# A minibinder against a bacterial 2Fe-2S ferredoxin

The target was a 2Fe-2S ferredoxin from Pseudomonadota, a member of a family of small electron carriers. The site lay across several strands and their adjoining loops, combining an aromatic and aliphatic surface with basic and polar groups.

Target sequence: MSYYTKHVFICTHQREDGKECCNDKKSSEIFDYAKKKCISMKIQRKGGMRVNKAGCLDRCTEGPVLVIYPDNIWYKYETKDDIDEIITSHIVNDKIVQRLKI

Starting binder, 69 residues: GPGYPSKLFPESPEEAEHIIALTIHLGEAKIEIENEEYKEEIIEELKEILEEKGVEYRFEGDLVYVKKN

This is the structural model for those sequences.
Amino acid sequence: MSYYTKHVFICTHQREDGKECCNDKKSSEIFDYAKKKCISMKIQRKGGMRVNKAGCLDRCTEGPVLVIYPDNIWYKYETKDDIDEIITSHIVNDKIVQRLKI
Amino acid sequence: GPGYPSKLFPESPEEAEHIIALTIHLGEAKIEIENEEYKEEIIEELKEILEEKGVEYRFEGDLVYVKKN
């Protein structure tokens, strides 16, 4: 049995070559926001979920992305409200956020 | 040219299964482990998962390279 039922990886990579990347100006801030929110909601724990930062997830041309395992569902996001919806709908209620899915 | 392996940041060995799943998707990754106390345990769990999946892999310190088949 997996320690976490969901594991969120948020791309925060800034490319040294100046090409499009997830950390253009938002992804680090979004990662910090998402992690703080999940900790304050007390859902980052055994049997719950965890949020990790990650480097390039090989989809940066689609904008800031995150992936959720074990589901292998990828989302593109723009705002903290998008992150709130992903956490509430997908993480807490196990309901895919279709409008953000890529 | 030399790759720029994506960085992954496991904080505990309990993350290993999903870290490996993402590593396999990427083909190669830098496993940056800031918590030196758990570093050895995290690496051992990552290796156990890689062995279980039958993945050809190589570690260079904190770096892991996996060969897709």

Every structure and effect described here came from computational prediction, and none was confirmed by experiment.

In the starting model, a binder loop containing Ser6, Lys7 and Phe9 formed hydrogen bonds with target Cys56, Gly55 and Asn52, while binder Glu11 paired with target Lys35 and Arg50. The binder's first helix, from Glu14 to Leu26, crossed a surface that included target His7, Phe9, Leu57 and Tyr69. Each variant was built on, and compared with, the best design so far, called the template. Replacements always refer to the binder.

1. On this prediction, Phe9Met + Glu15Trp would make binding much weaker. The variant could not be placed reliably on the target. In the template, binder Phe9 rested against target Lys53 and Ala54, and Glu15 formed a salt bridge with target Arg50 and a hydrogen bond with Asn52. A bulky, uncharged indole probably suited that polar spot poorly, although losing the ring at position 9 may also have mattered.

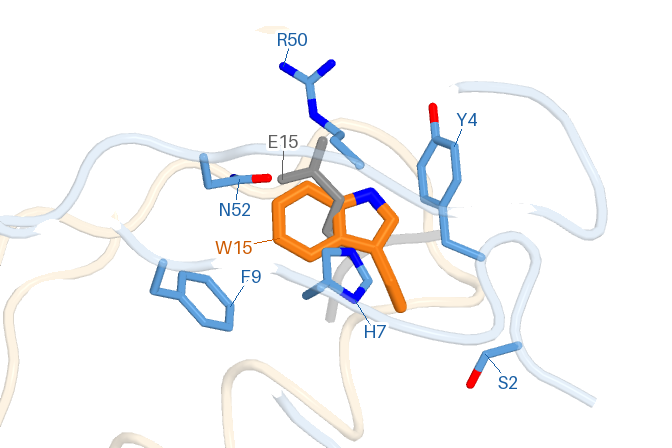
Glu15Trp near target His7, Arg50 and Asn52, with the old side chain in gray, the new in orange and target residues in blue. The close-ups each come from a single predicted structure, whose polar contacts are dashed; some don't hold up in repeat predictions, and the text doesn't count them.

2. With Glu15Arg + His18Asn, predicted affinity worsened greatly. No dependable binding arrangement emerged. Arginine would bring a positive charge toward target Arg50, where the template offered a negative one. Asparagine would also remove the ring with which binder His18 lay against target His7, Phe9 and Tyr69 and hydrogen-bonded to His7. Either change could have been responsible.

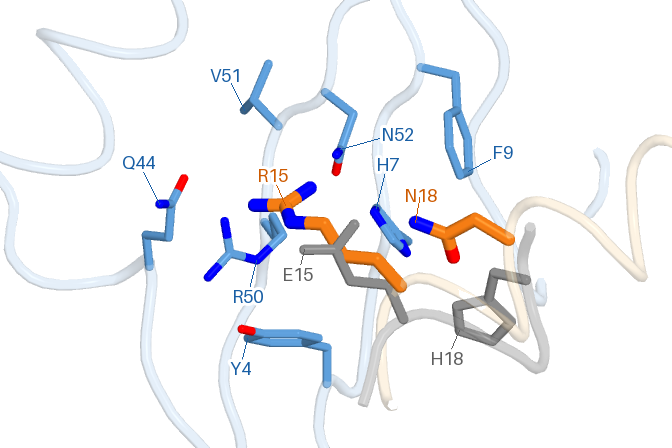
His18Asn and Glu15Arg laid onto the template's pose, near target His7, Phe9, Arg50 and Asn52.

3. The Glu15Thr + Leu22Lys binder was expected to bind far more weakly than the template. Its position on the target was uncertain. Threonine is short and neutral and could not preserve the salt bridge to target Arg50. Lysine put a charge where binder Leu22 had nestled among target Phe9, Leu57 and Tyr69, a setting in which shedding its water would probably be costly.

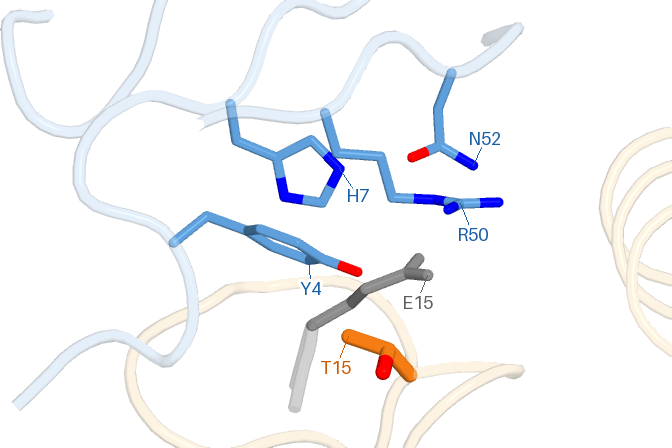
Glu15Thr near target His7, Arg50 and Asn52.

4. Phe9Tyr + Ser12Arg was compared with the template, and its modelled binding was judged much better. Binder Tyr9 kept the backbone hydrogen bond to target Asn52 and the contacts with Lys53 and Ala54. Loop position 12, previously without a steady partner, now just grazed target Arg50. Elsewhere, binder Glu17 gained a hydrogen bond to target Ser2 and His18 reached target Lys6, while binder Leu22, His25 and Leu26 lost contact with target Leu57. The helix may have settled differently, but the local contacts did not explain so large a gain. Both replacements entered the template.

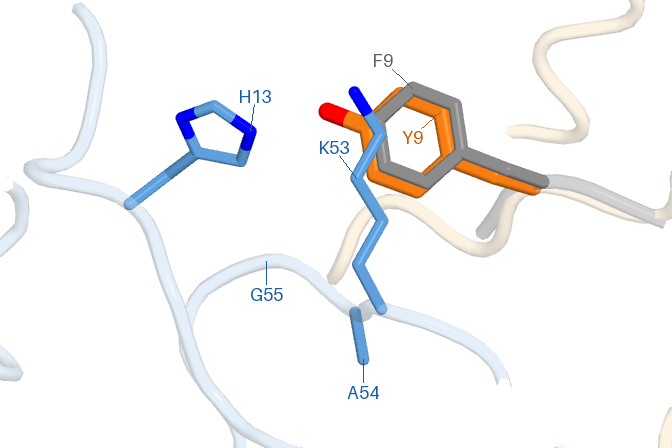
Phe9Tyr near target His13, Lys53, Ala54 and Gly55.

5. The Lys7Tyr + Glu15Phe replacements sharply reduced predicted affinity. Binder position 7 retained its hydrogen bond to target Gly55, which involved only backbone atoms. Phe15 still lay against target His7 and Arg50, but the salt bridge and the hydrogen bond to Asn52 disappeared, as did binder Glu17's packing against target Ser2. New contacts with target His13 and Leu57 evidently did not compensate. Loss of the carboxylate seemed the likelier cause.

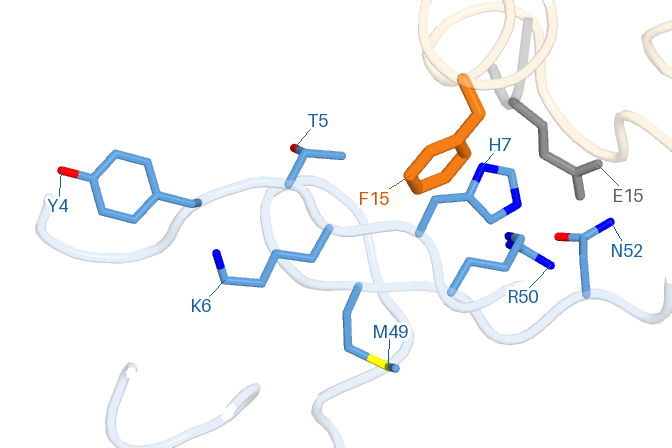
Glu15Phe near target His7, Arg50 and Asn52.

6. According to the model, Ser6Arg + Tyr9Arg would weaken binding considerably. Binder Arg6 gained a salt bridge with target Asp58 but gave up serine's hydrogen bond to the backbone of Cys56. Arg9 kept the backbone bond to target Asn52, lost contact with Ala54 and placed a positive charge beside Lys53. An exposed salt bridge often contributes little, and this one may have been poor payment for a close hydrogen bond and an aromatic ring.

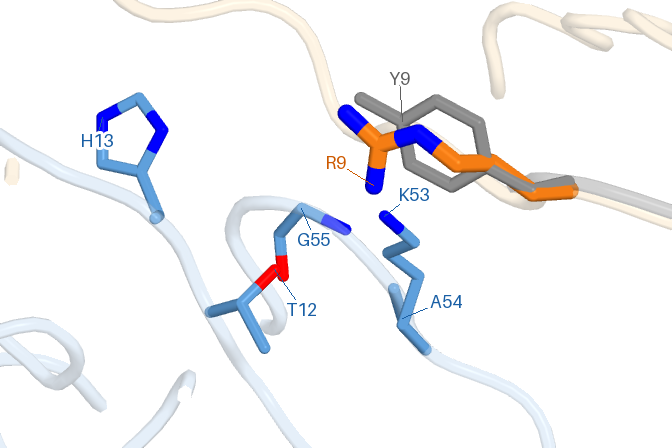
Tyr9Arg near target His13, Lys53, Ala54 and Gly55.

7. For Glu15Asp + Glu40Asp, computed affinity improved. Binder Asp15 preserved the salt bridge to target Arg50, the hydrogen bond to Asn52 and the contact with His7, although it no longer packed against Arg50. Binder His18 also lost contact with target Lys6. Position 40, in the second helix, had no steady target contact in either form. A shorter acid making the same polar bonds with less flexibility was a plausible explanation, though its effect was not isolated. The template now carried both aspartates.

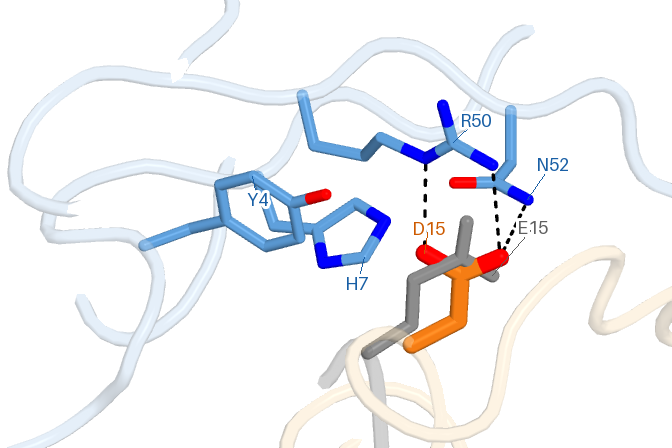
Glu15Asp near target His7, Arg50 and Asn52.

8. The Pro5Asn + Gly54Lys binder was predicted to bind about as strongly as the template. Neither of these loop positions had engaged the target steadily. Afterward, Asn5 only brushed target Cys56, and Lys54 still had no partner. With no appreciable gain, the template was kept.

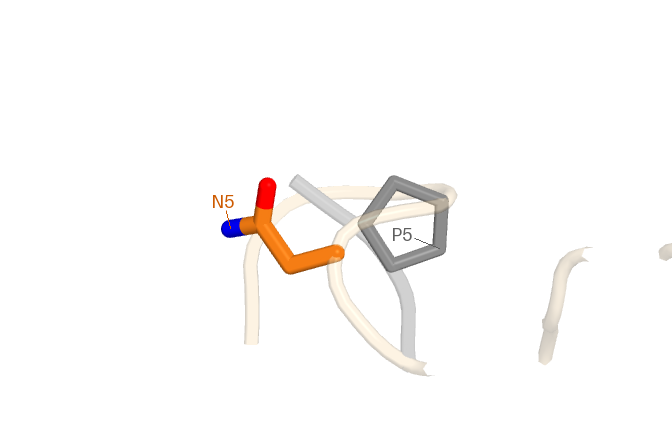
Pro5Asn, with no target residue close enough to be drawn.

9. When Pro5Asn + Glu28Arg was assessed, its predicted binding was judged roughly equivalent. This time Asn5 made no lasting contact. Position 28, in the binder's first strand, did not engage the target with either charge, which probably explained why the reversal was tolerated. Neither replacement was retained.

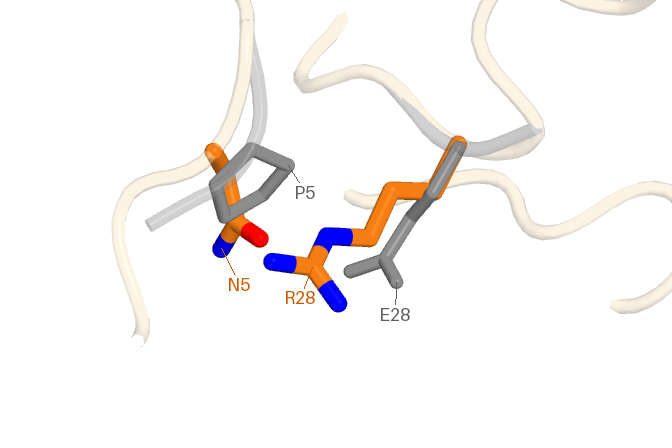
Pro5Asn and Glu28Arg, with no target residue close enough to be drawn.

10. The Asp15Glu + Leu22Phe replacements greatly lowered modelled affinity. Glu15 kept the polar bonds and again lay against target Arg50. Binder Leu22 had contacted target Phe9, Val67 and Tyr69, and phenylalanine extended this to Leu57 and Trp74. However, binder His18 lost contact with target Phe9 and Tyr69 and moved against Ser2. The larger ring may have displaced its neighbor on the helix, while the longer acid may have undone the earlier gain.

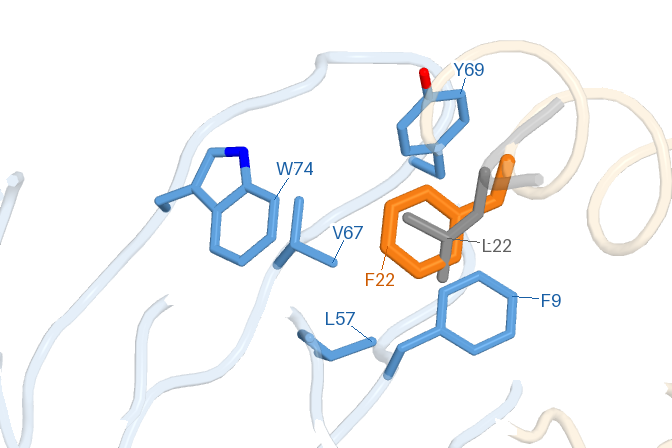
Leu22Phe among target Phe9, Leu57, Val67, Tyr69 and Trp74.

11. By this calculation, Asp15Glu + His25Gln would make binding much weaker. Binder His25 had only skimmed target Tyr69, Asn72 and Trp74, whereas Gln25 hydrogen-bonded to Tyr69 and Asn72. Glu15 retained its bonds to target Arg50 and Asn52. The contacts therefore offered no clear explanation. Both variants that restored glutamate had fared poorly, which suggested a preference for aspartate without establishing it.

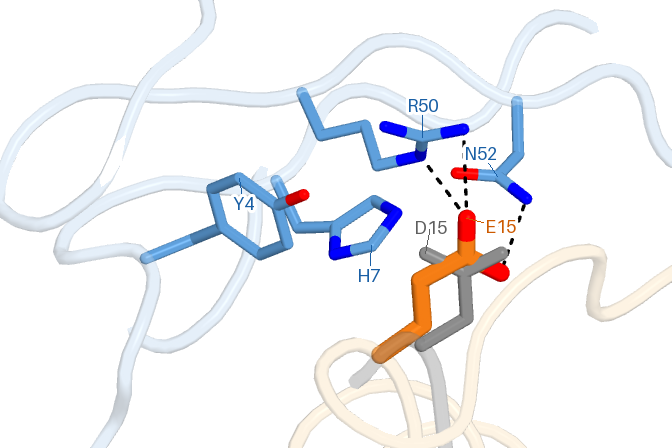
Asp15Glu near target His7, Arg50 and Asn52.

12. With His18Pro + Leu26Ile, expected affinity fell steeply. The prediction gave no trustworthy complex. Binder His18 had been central, touching target Tyr4, His7, Phe9, Tyr69 and Pro70 and hydrogen-bonding to His7. Proline would remove the imidazole and interrupt the helix's backbone hydrogen bonding. That seemed more serious than the altered branching at position 26, where leucine had again been resting against target Leu57.

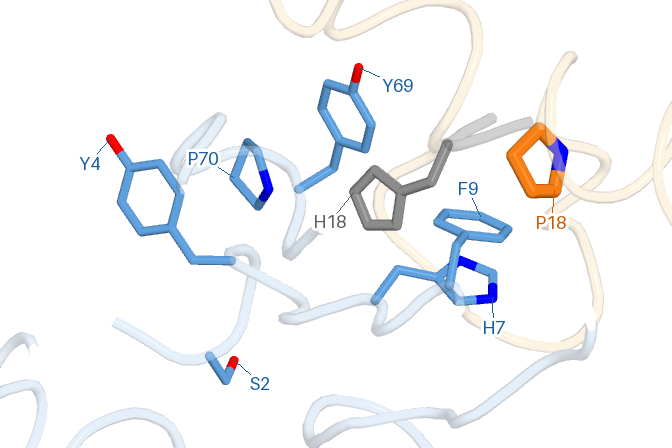
His18Pro near target Tyr4, His7, Phe9, Tyr69 and Pro70.

13. The Glu17Gln + His25Asn binder was modelled as binding about as well as the template. Glutamine gave up Glu17's hydrogen bond to target Ser2 and kept only a glancing contact. Asn25, like histidine, sat loosely by target Tyr69, Asn72 and Trp74. These peripheral interactions apparently contributed little, and the template stayed unchanged.

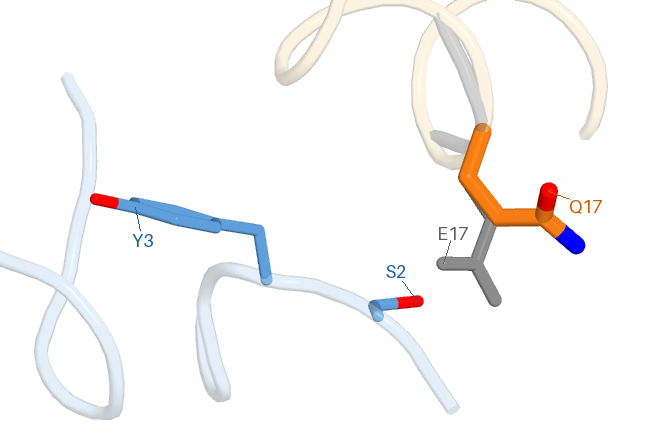
Glu17Gln near target Ser2 and Tyr3.

14. Against the template, the predicted binding of Glu17Phe + Leu22Phe was judged worse. Binder Phe17 traded the hydrogen bond to target Ser2 for packing against Met1 and Ser2. Phe22 again reached target Leu57 and Trp74, and binder His18 acquired a hydrogen bond to Ser2. Broader contact thus brought no benefit. The loss was milder than in variant 10, consistent with Glu15 having added to that decline, though Phe17 could instead have softened this one.

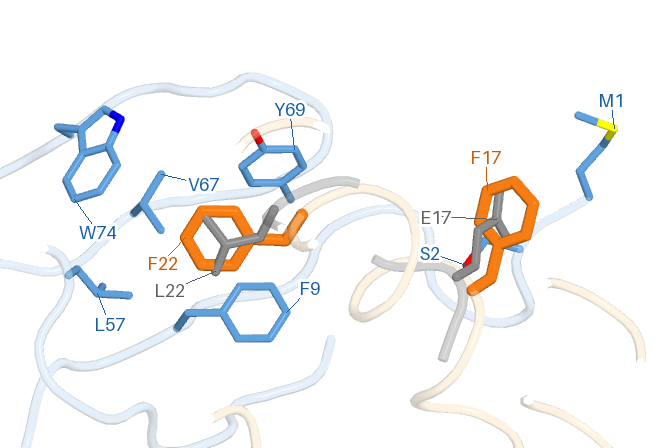
Leu22Phe and Glu17Phe near target Met1, Ser2, Phe9, Val67, Tyr69 and Trp74.

15. The Lys7Tyr + Tyr9Phe replacements were essentially neutral for computed affinity. Binder position 7 kept its backbone bond to target Gly55, and Phe9 reproduced tyrosine's contacts with target Asn52, Lys53 and Ala54. Tolerance of Tyr7 pointed to Glu15Phe as the main liability in variant 5. The tyrosine hydroxyl at position 9 also appeared dispensable, so the gain in variant 4 could not simply be credited to it. The template was kept.

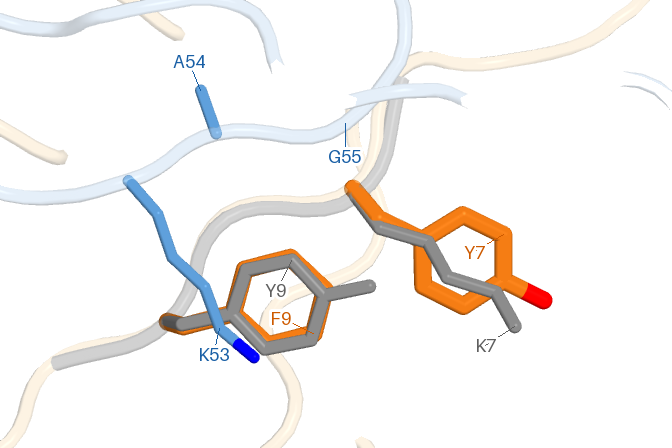
Tyr9Phe and Lys7Tyr near target Lys53, Ala54 and Gly55.

16. On the model's estimate, Ser6Pro + Ala21Pro would leave binding far weaker. The binder found no well-defined position. Proline at position 6 could not donate serine's hydrogen bond to the backbone of target Cys56. At position 21, where alanine fitted against target Tyr69, it risked bending the binding helix. The two effects could not be separated.

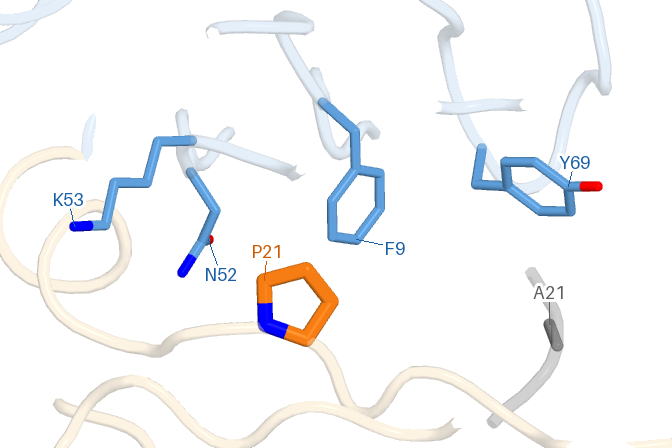
Ala21Pro laid onto the template's pose, near target Phe9 and Tyr69.

17. For Glu17Thr + Leu22Tyr, predicted affinity worsened markedly. Binder Thr17 touched target Ser2 without hydrogen-bonding to it. Tyr22 met the same target residues as leucine had, Phe9, Val67 and Tyr69, but binder His18 lost Phe9 and Pro70 and bonded to Ser2. Since the hydrogen bond from position 17 had seemed expendable in variant 13, crowding by the polar ring was the more plausible cause, though threonine's low helix propensity may have contributed.

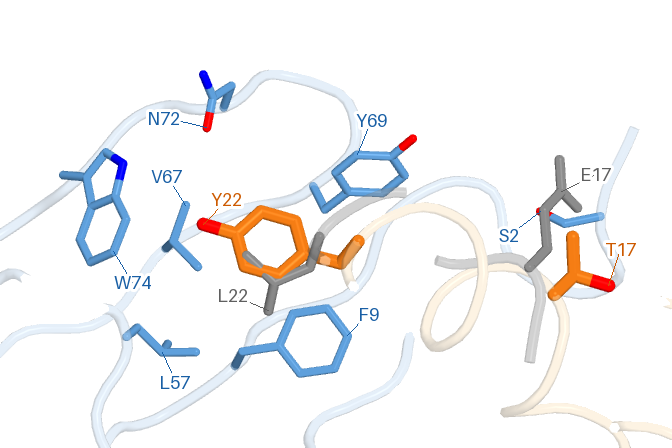
Leu22Tyr and Glu17Thr near target Ser2, Phe9, Val67 and Tyr69.

18. The Ser6Gly + Arg12His binder was expected to bind more weakly than the template. Glycine lost the hydrogen bond to the backbone of target Cys56, leaving only a faint contact, and probably loosened the loop. Binder His12, like arginine, made only marginal contact with target Arg50. The visible change lay at position 6, but a role for Arg12 could not be excluded.

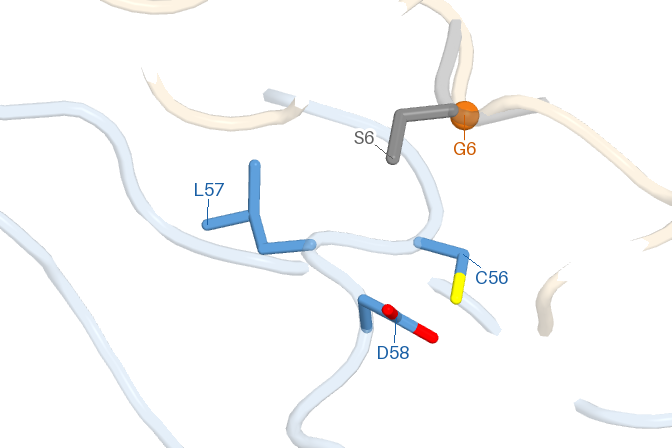
Ser6Gly near target Cys56, Leu57 and Asp58.

The best design overall was variant 7, carrying Phe9Tyr + Ser12Arg + Glu15Asp + Glu40Asp. It was predicted to bind far better than the starting binder, and its interface was modelled with confidence.

Final sequence: GPGYPSKLYPERPEDAEHIIALTIHLGEAKIEIENEEYKDEIIEELKEILEEKGVEYRFEGDLVYVKKN

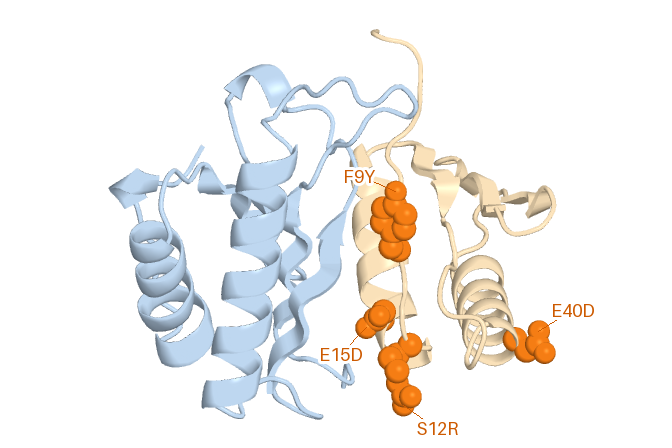
The final complex, with the target in pale blue, the binder in pale orange and the side chains that differ from the start as orange spheres.

The predictions favored a binder that met this target with both a loop and an intact helix, although the paired replacements left individual preferences as inferences. In the loop, they favored serine at position 6 for the backbone of target Cys56 and an aromatic ring at position 9 against target Lys53 and Ala54. Position 7 bonded through its backbone and accepted lysine or tyrosine. Arg12 belonged to the largest predicted gain, though its role remained unexplained.

On the helix, the clearest preference was for an acid at position 15, apparently aspartate above glutamate, facing target Arg50 and Asn52. Binder Glu11 and Glu34, never varied, supplied further salt bridges to the target's basic residues. The favored core was His18 against target His7, Phe9 and Tyr69, a small Ala21 against Tyr69, and Leu22 against Phe9, Val67 and Tyr69, flanked by Ile19 and Leu26. Binder positions 5, 17, 25, 28 and 54 tolerated at least some polar replacements.

The predictions argued against removing the acid at position 15, replacing Ser6 or His18, putting arginine at position 9, placing a charge or an aromatic ring at position 22, and introducing proline into the binding helix. Extra contacts were no reliable guide to predicted affinity, especially when they came with a shift of His18.